Designing a minibinder against a CheY-like protein

A phenylalanine on a helix marks one side of the binding site on this CheY-like chemotaxis protein from Paraburkholderia. Nonpolar side chains lie beside it, with acidic ones around the rim. All structures and binding changes described here were predictions from a computational model rather than observations.

Target sequence: MEPGTDIQGRRVLIVEDDFVVAQALCGLIEDAGAKVIGPIGWLDEALAYVRSNEDKFDSAVLDVNLHGEKSYAIADWLVERNVRFVFTTGYGADALDPAYASYPRCEKPFDPHVLFRAIASRAP

Starting 68-residue binder: SRRRRRLERLVEELEEILRRMRSEADVERAQRKFAQVYQLLVEIRDEAAARRHGERLIAVARERGLAR

Folding the sequences together gives this model.
């Protein structure tokens, strides 16, 4: 096991708008011994979920672009509650707003080591 | 090609799992199969094929109320 990539026992919220990518992420997370919450593909549903279920997850994988809407409101919520997360971005296409550029990011297609390290480490 | 044939078989298997899915164990099994499909789509690097198979899979999922 690579150092700093152990997510066993984590409860990971998956927010991703592409159905196949979302299910694949869930499979990667489950194979690593973590529990999947979601996946949720729409901004409004994800916002409703985090606001009502903050005790159900301890980390998140958060797509930057959800059907044309930026996920920054979710990121703000996670930051306020010191919940670990990683942004996921499309290959070279999804520039982060400079206000969010310091947070962990994993480009698609996913490298599991990058993804898991971001979730396993402390929040920025 | 061999990868394209393997992809087709995996997608067909995944469609079948989705159609018969009843339990949380079925969900986890489907998700692990999705990870295999995703890896193969990345390896093939054919965006049109990825779109076609993705559309097939979401259509089945929508029929089952598993996707919006």

The binder's second helix laid Phe34 against target Phe19, Val20 and Gln23, and Tyr38 against target Ala24, Pro109 and Phe110. Its third helix and tail also covered Phe19, while its terminal Arg68 lay on target Trp42 and paired with Glu45. Each variant was built on the best design so far, the baseline, and compared with it.

1. Ala35Ile, Leu57Phe and Leu66Phe together were expected to hurt binding greatly. Ile35 pressed against target Gly27 and Leu28, but neither new phenylalanine held a contact. The binder shifted and its Phe34 left target Phe19, suggesting that the added bulk did not fit.

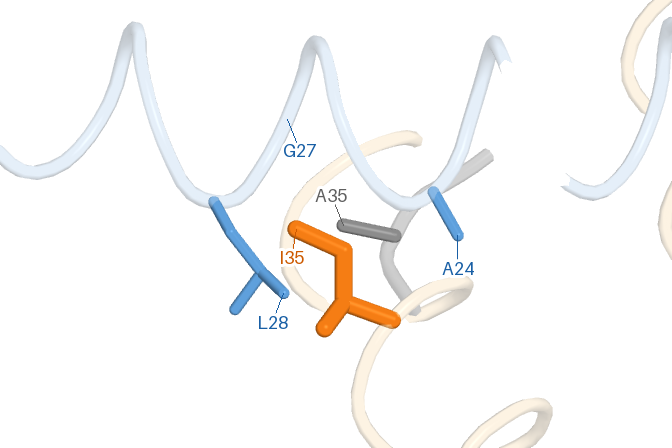
Ala35Ile is shown near target Ala24, Gly27 and Leu28, with the old side chain gray, the new one orange and target residues blue. Each close-up shows one of several predicted models, with close polar atoms joined by dashes; the discussion ignores those that don't recur across predictions.

2. Glu15Leu, Gln31Arg and Gln39Leu were expected to help. Arg31 kept the glutamine's contacts with target Gln23 and Cys26 and added a salt bridge to Glu30. Leu39 reached target Leu28 and Pro112, whereas Leu15 stayed outside the interface. Either charge pairing or nonpolar burial could explain the gain. This variant became the baseline.

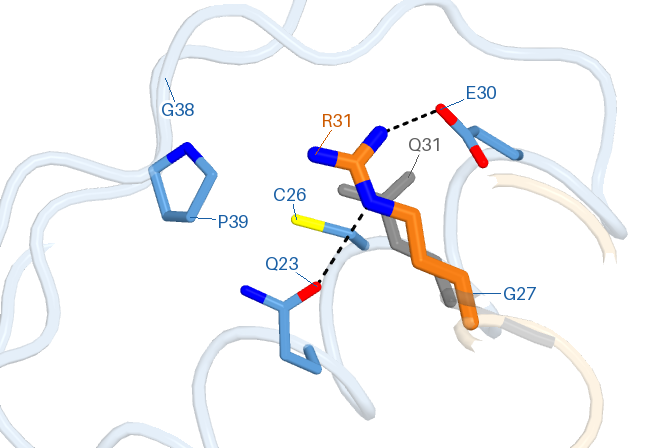
Gln31Arg is shown with target Gln23, Cys26, Gly27 and Glu30.

3. Val42Ala with Gly54Lys was expected to help. Ala42 still met target Pro109. Lys54 rested against target Val20, which glycine had only grazed, and binder Ile58 joined it there. Better coverage of that valine may have contributed. Both substitutions were carried forward.

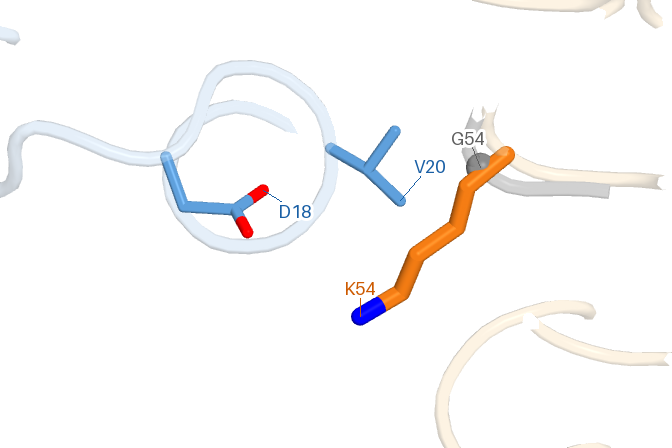
Gly54Lys is shown beside target Asp18 and Val20.

4. Glu28Arg, Leu41Met and Arg45Gly were expected to help. Arg28 brought positive charge near target Glu30, though with only a glancing contact. Met41 brushed target Val20, where binder Leu57 replaced Ile58, and Gly45 made no lasting contact. These small changes did not clearly explain the gain, but the variant became the baseline.

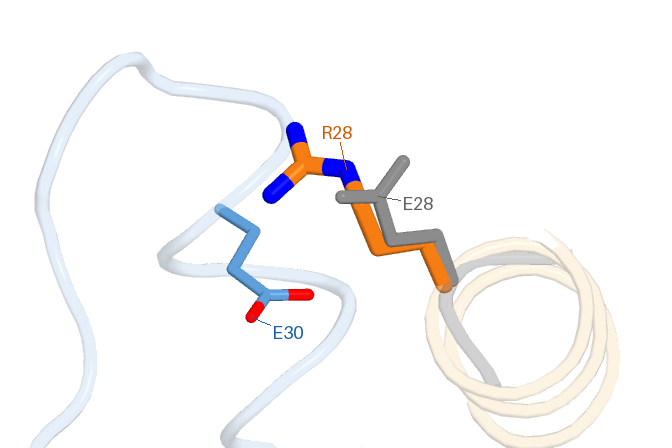
Glu28Arg is shown near target Glu30.

5. Arg32His and Lys54Glu were expected to make little difference. His32 gained a hydrogen bond to target Asp31. Glu54 still lay against target Val20 but lost the salt bridge that the baseline's lysine made with Asp18. Either that bridge mattered little or the changes offset each other. The baseline was retained.

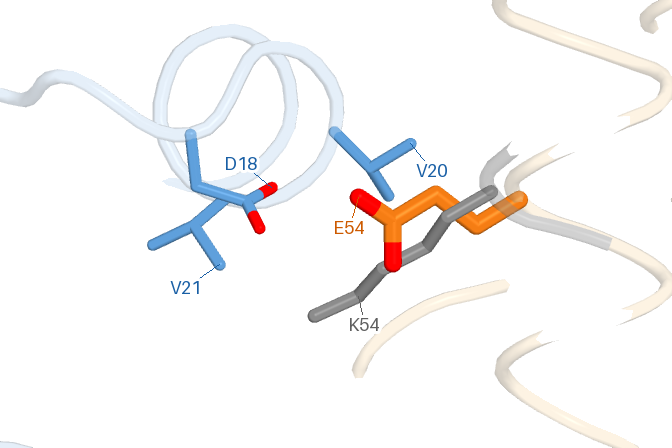
Lys54Glu is shown with target Asp18, Val20 and Val21.

6. Arg31Leu, Ala42Gly and Lys54Ala were expected to hurt severely. The binder adopted a different pose, with Leu31 against target Phe19 and Gln23 and the arginine's polar bonds gone. The shortened residues at 42 and 54 no longer reached the target, so several supports had disappeared together.

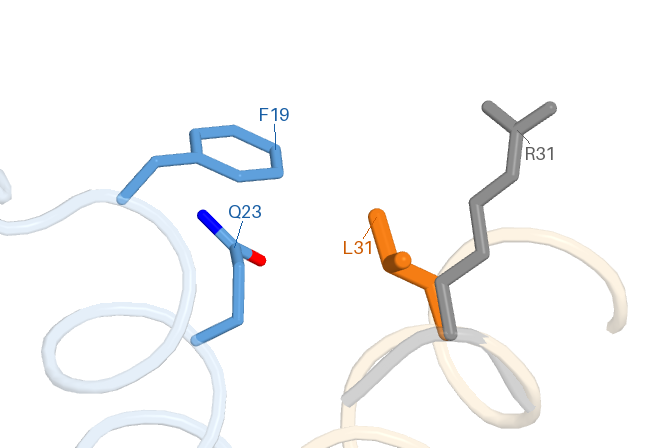
Arg31Leu is shown near target Phe19 and Gln23, with the old binder laid onto the new pose.

7. Leu15Tyr with Ala61Tyr was expected to hurt greatly. Tyr15 stayed clear of the target, and Tyr61 met target Phe19 as alanine had. Elsewhere, binder Arg32, Tyr38 and Leu57 lost contacts. Crowding beside Phe19 was plausible, although the contacts alone did not account for so large a loss.

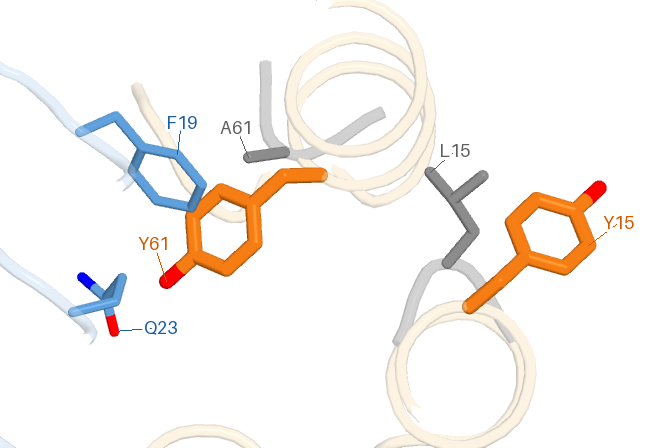
Ala61Tyr and Leu15Tyr are shown, along with target Phe19 and Gln23.

8. Arg28Met, Ala35Ser and Arg68Met were expected to hurt. Met28 leaned on target Glu30, and Ser35 hydrogen-bonded to the target backbone at Ala24 and Leu28. Met68, however, held neither Trp42 nor Glu45 of the target. Losing this attachment, and positive charge near an acidic surface, may have outweighed the new bonds.

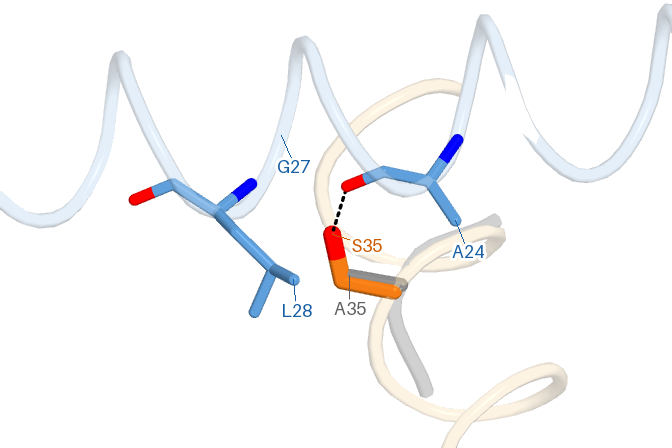
Ala35Ser is shown with target Ala24, Gly27 and Leu28.

9. Phe34Glu, Ala61Ser and Arg68Ile were expected to hurt badly, and the model could not place the binder reliably. In the baseline, Phe34 had spanned target Phe19, Val20, Gln23 and Ala24. A carboxylate would be costly to bury there, though the other substitutions also altered residues facing target Phe19 and Trp42.

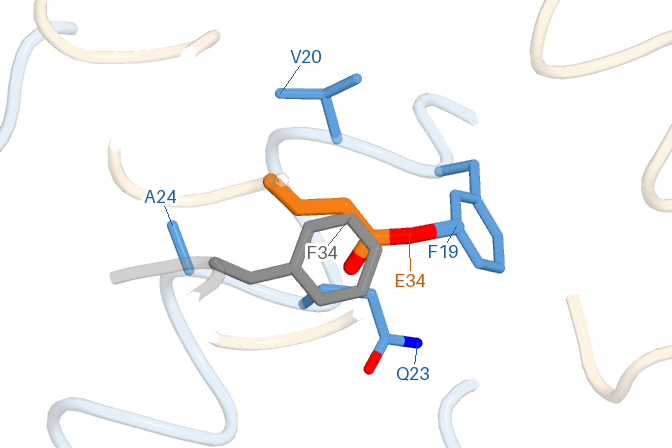
Phe34Glu is shown with target Phe19, Val20, Gln23 and Ala24.

10. Arg31Asn, Ala42Leu and Arg68Phe were expected to hurt greatly. Asn31 preserved the hydrogen bond to target Gln23, and Leu42 still touched Pro109. Phe68 moved to a patch including target Phe19 and Pro39. The salt bridges to target Glu30 and Glu45 were gone, and the new nonpolar contacts apparently did not compensate.

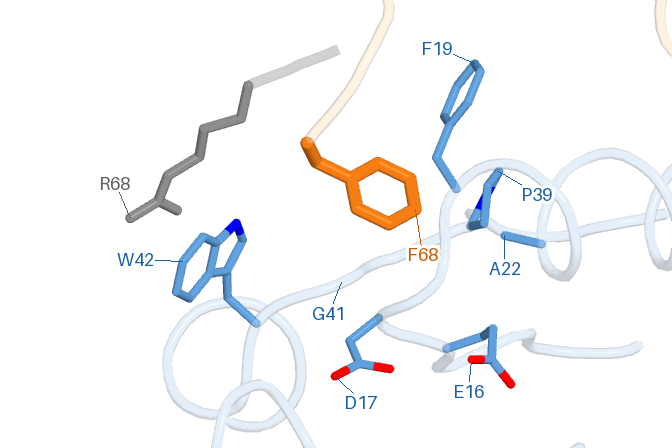
Arg68Phe is shown among target Asp17, Phe19, Ala22, Pro39, Gly41 and Trp42.

11. Arg20Gly, Met21Ala and Lys54Arg were expected neither to help nor to hurt. Binder positions 20 and 21 lay outside the interface, and Arg54 reproduced lysine's contacts with target Asp18 and Val20. Binder Arg32, Tyr38 and Leu57 lost the same contacts as in variant 7, here without evident cost. The baseline stood.

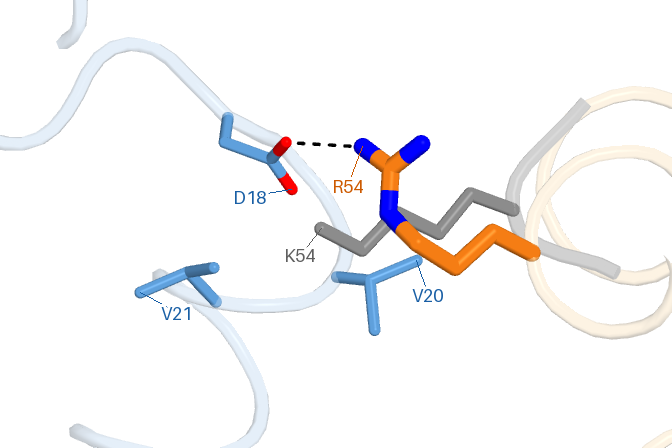
Lys54Arg is shown with target Asp18, Val20 and Val21.

12. Leu39Lys and Ala42Ser were expected to leave binding about the same. Lys39 gave up the contact with target Pro112, while the small Ser42 remained against Pro109. The leucine therefore seemed dispensable in this setting. Neither substitution was adopted.

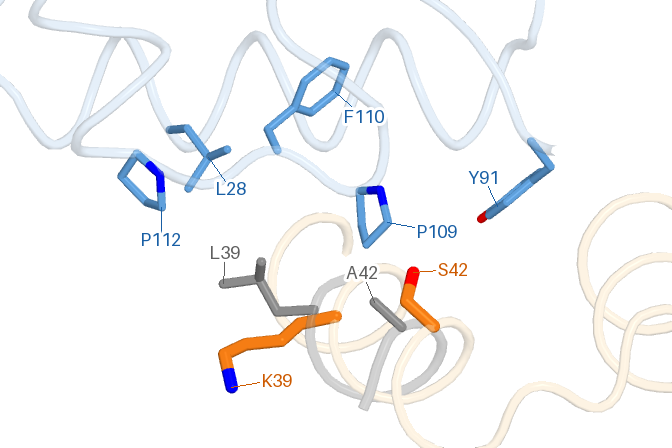
Ala42Ser and Leu39Lys are shown near target Leu28, Pro109, Phe110 and Pro112.

13. Ala35Glu with Ile58Glu was expected to hurt. The glutamates still touched target Leu28 and Phe19, respectively, but now set charges against nonpolar side chains. Glu35 also approached target Asp31, so repulsion probably added to the cost of shedding water.

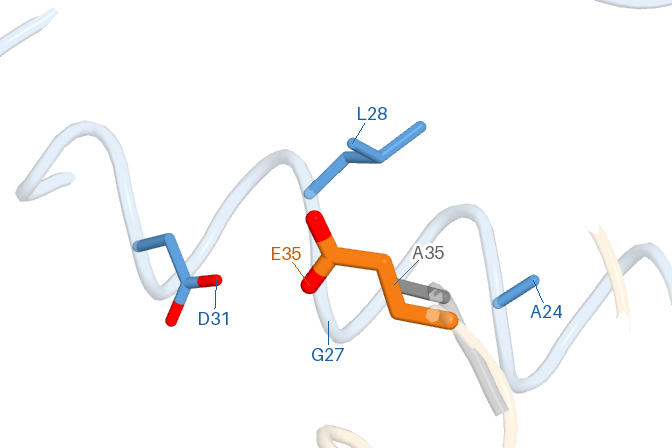
Ala35Glu is shown with target Ala24, Gly27, Leu28 and Asp31.

14. Phe34Ile, Tyr38Phe and Arg68Phe were expected to hurt heavily. Phe38 kept tyrosine's partners, but Ile34 no longer reached target Phe19 or Val20. Phe68 abandoned target Trp42 and Glu45 for Phe19 and Gln23. The contacts thus pointed more toward positions 34 and 68 than toward the missing hydroxyl.

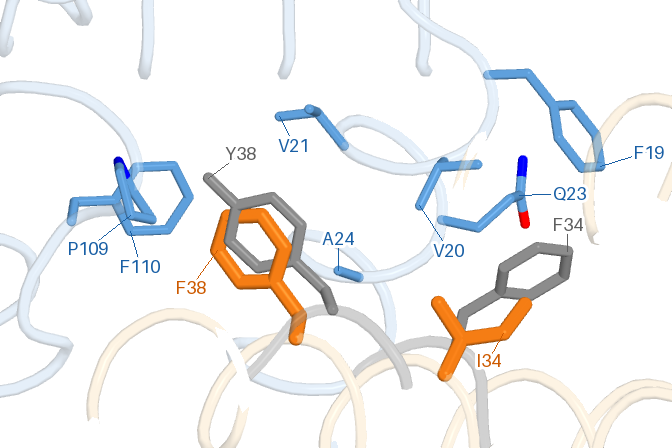
Tyr38Phe and Phe34Ile are shown with target Phe19, Val20, Val21, Ala24, Pro109 and Phe110.

15. Phe34Asn, Tyr38Val and Arg68Asn were expected to hurt greatly, and no dependable binding arrangement emerged. Smaller side chains had replaced both central rings, presumably leaving too little to cover the target from Phe19 to Phe110. The tail's positive side chain was also gone.

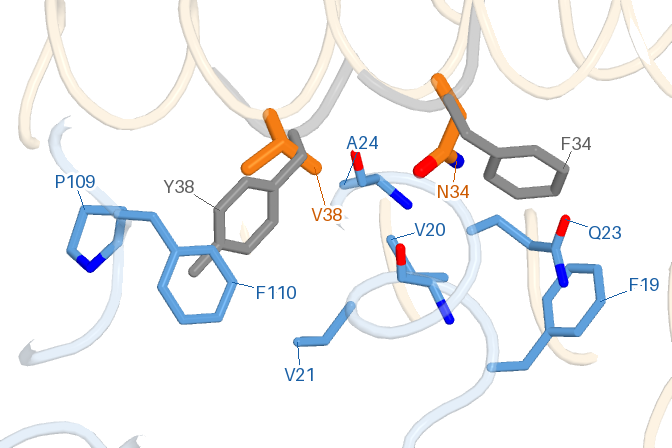
Tyr38Val and Phe34Asn are shown with target Phe19, Val20, Val21, Ala24, Pro109 and Phe110.

16. Arg31Asp and Arg68Asp were expected to hurt sharply. The binder's new Asp31 still hydrogen-bonded to target Gln23 but faced Glu30 with a like charge. Asp68 only skimmed target Trp42 and lost the bridge to Glu45. Charge reversal along the acidic rim offered a likely explanation.

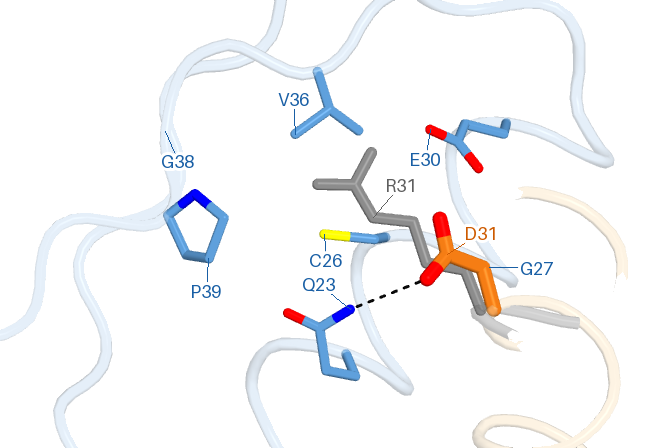
Arg31Asp is shown with target Gln23, Cys26, Gly27 and Glu30.

17. Arg28Phe, Lys54His and Ala67Trp were expected to hurt greatly. Phe28 found no partner, and His54 kept target Val20 while exchanging the Asp18 salt bridge for a hydrogen bond. Trp67 made less contact with target Phe19 than alanine had. The binder shifted and Phe34 lost Phe19, perhaps because the bulkier tail fitted poorly.

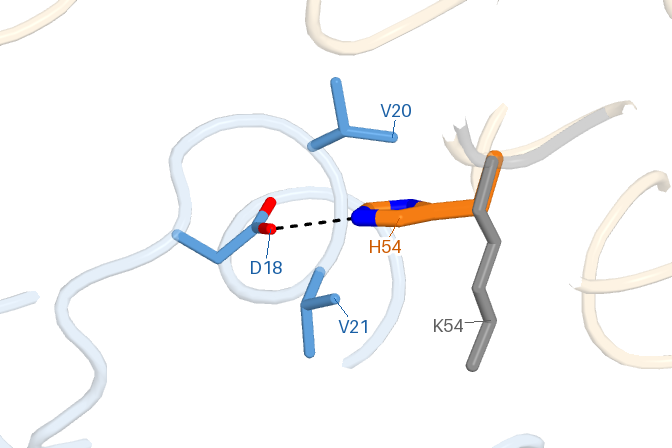
Lys54His is shown near target Asp18, Val20 and Val21, with the old binder laid onto the new pose.

18. Phe34Asn with Tyr38Arg was expected to hurt severely, and the binder's placement became uncertain. Arg68 was intact this time, so replacing the central rings with polar side chains was enough to unsettle the modelled complex. Their separate contributions remained unresolved.

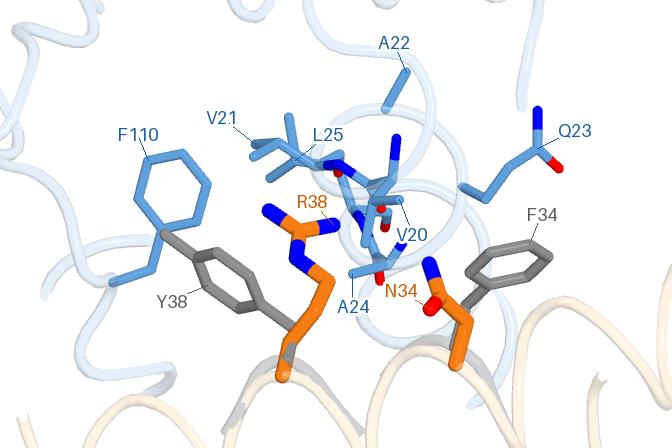
Tyr38Arg and Phe34Asn are shown near target Val20, Val21, Gln23, Ala24 and Phe110, with the variant laid onto the earlier design's pose.

The best design was variant 4, carrying Glu15Leu, Glu28Arg, Gln31Arg, Gln39Leu, Leu41Met, Val42Ala, Arg45Gly and Gly54Lys. It was expected to bind far better than the starting design, and its interface was modelled with confidence.

Final sequence: SRRRRRLERLVEELLEILRRMRSEADVRRARRKFAQVYLLMAEIGDEAAARRHKERLIAVARERGLAR

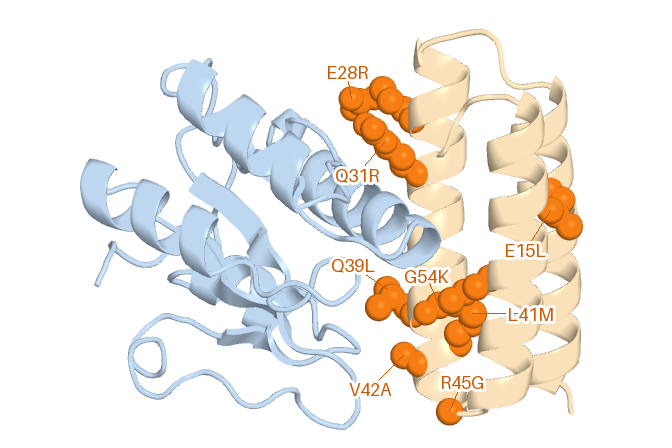
The whole final complex is shown with the target pale blue, the binder pale orange and side chains that differ from the start as orange spheres.

The predictions favored an aromatic center, with binder Phe34 and Tyr38 covering the target from Phe19 across Ala24 to Pro109 and Phe110. Around it, they favored alanines at binder positions 35, 61 and 67, a small residue at 42, and nonpolar Leu57 and Ile58 against target Val20 and Phe19. At the rim, they favored Arg31 opposite target Glu30 and Arg68 against Trp42 and Glu45. Position 54 tolerated several long side chains that reached target Val20, and position 39 also appeared permissive.

Because substitutions came in groups, these preferences remained inferences. The predictions argued against shrinking the central rings or making them polar, adding bulk at the alanines beside target Phe19 and Leu28, burying acidic side chains, and removing or reversing the charges at binder positions 31 and 68.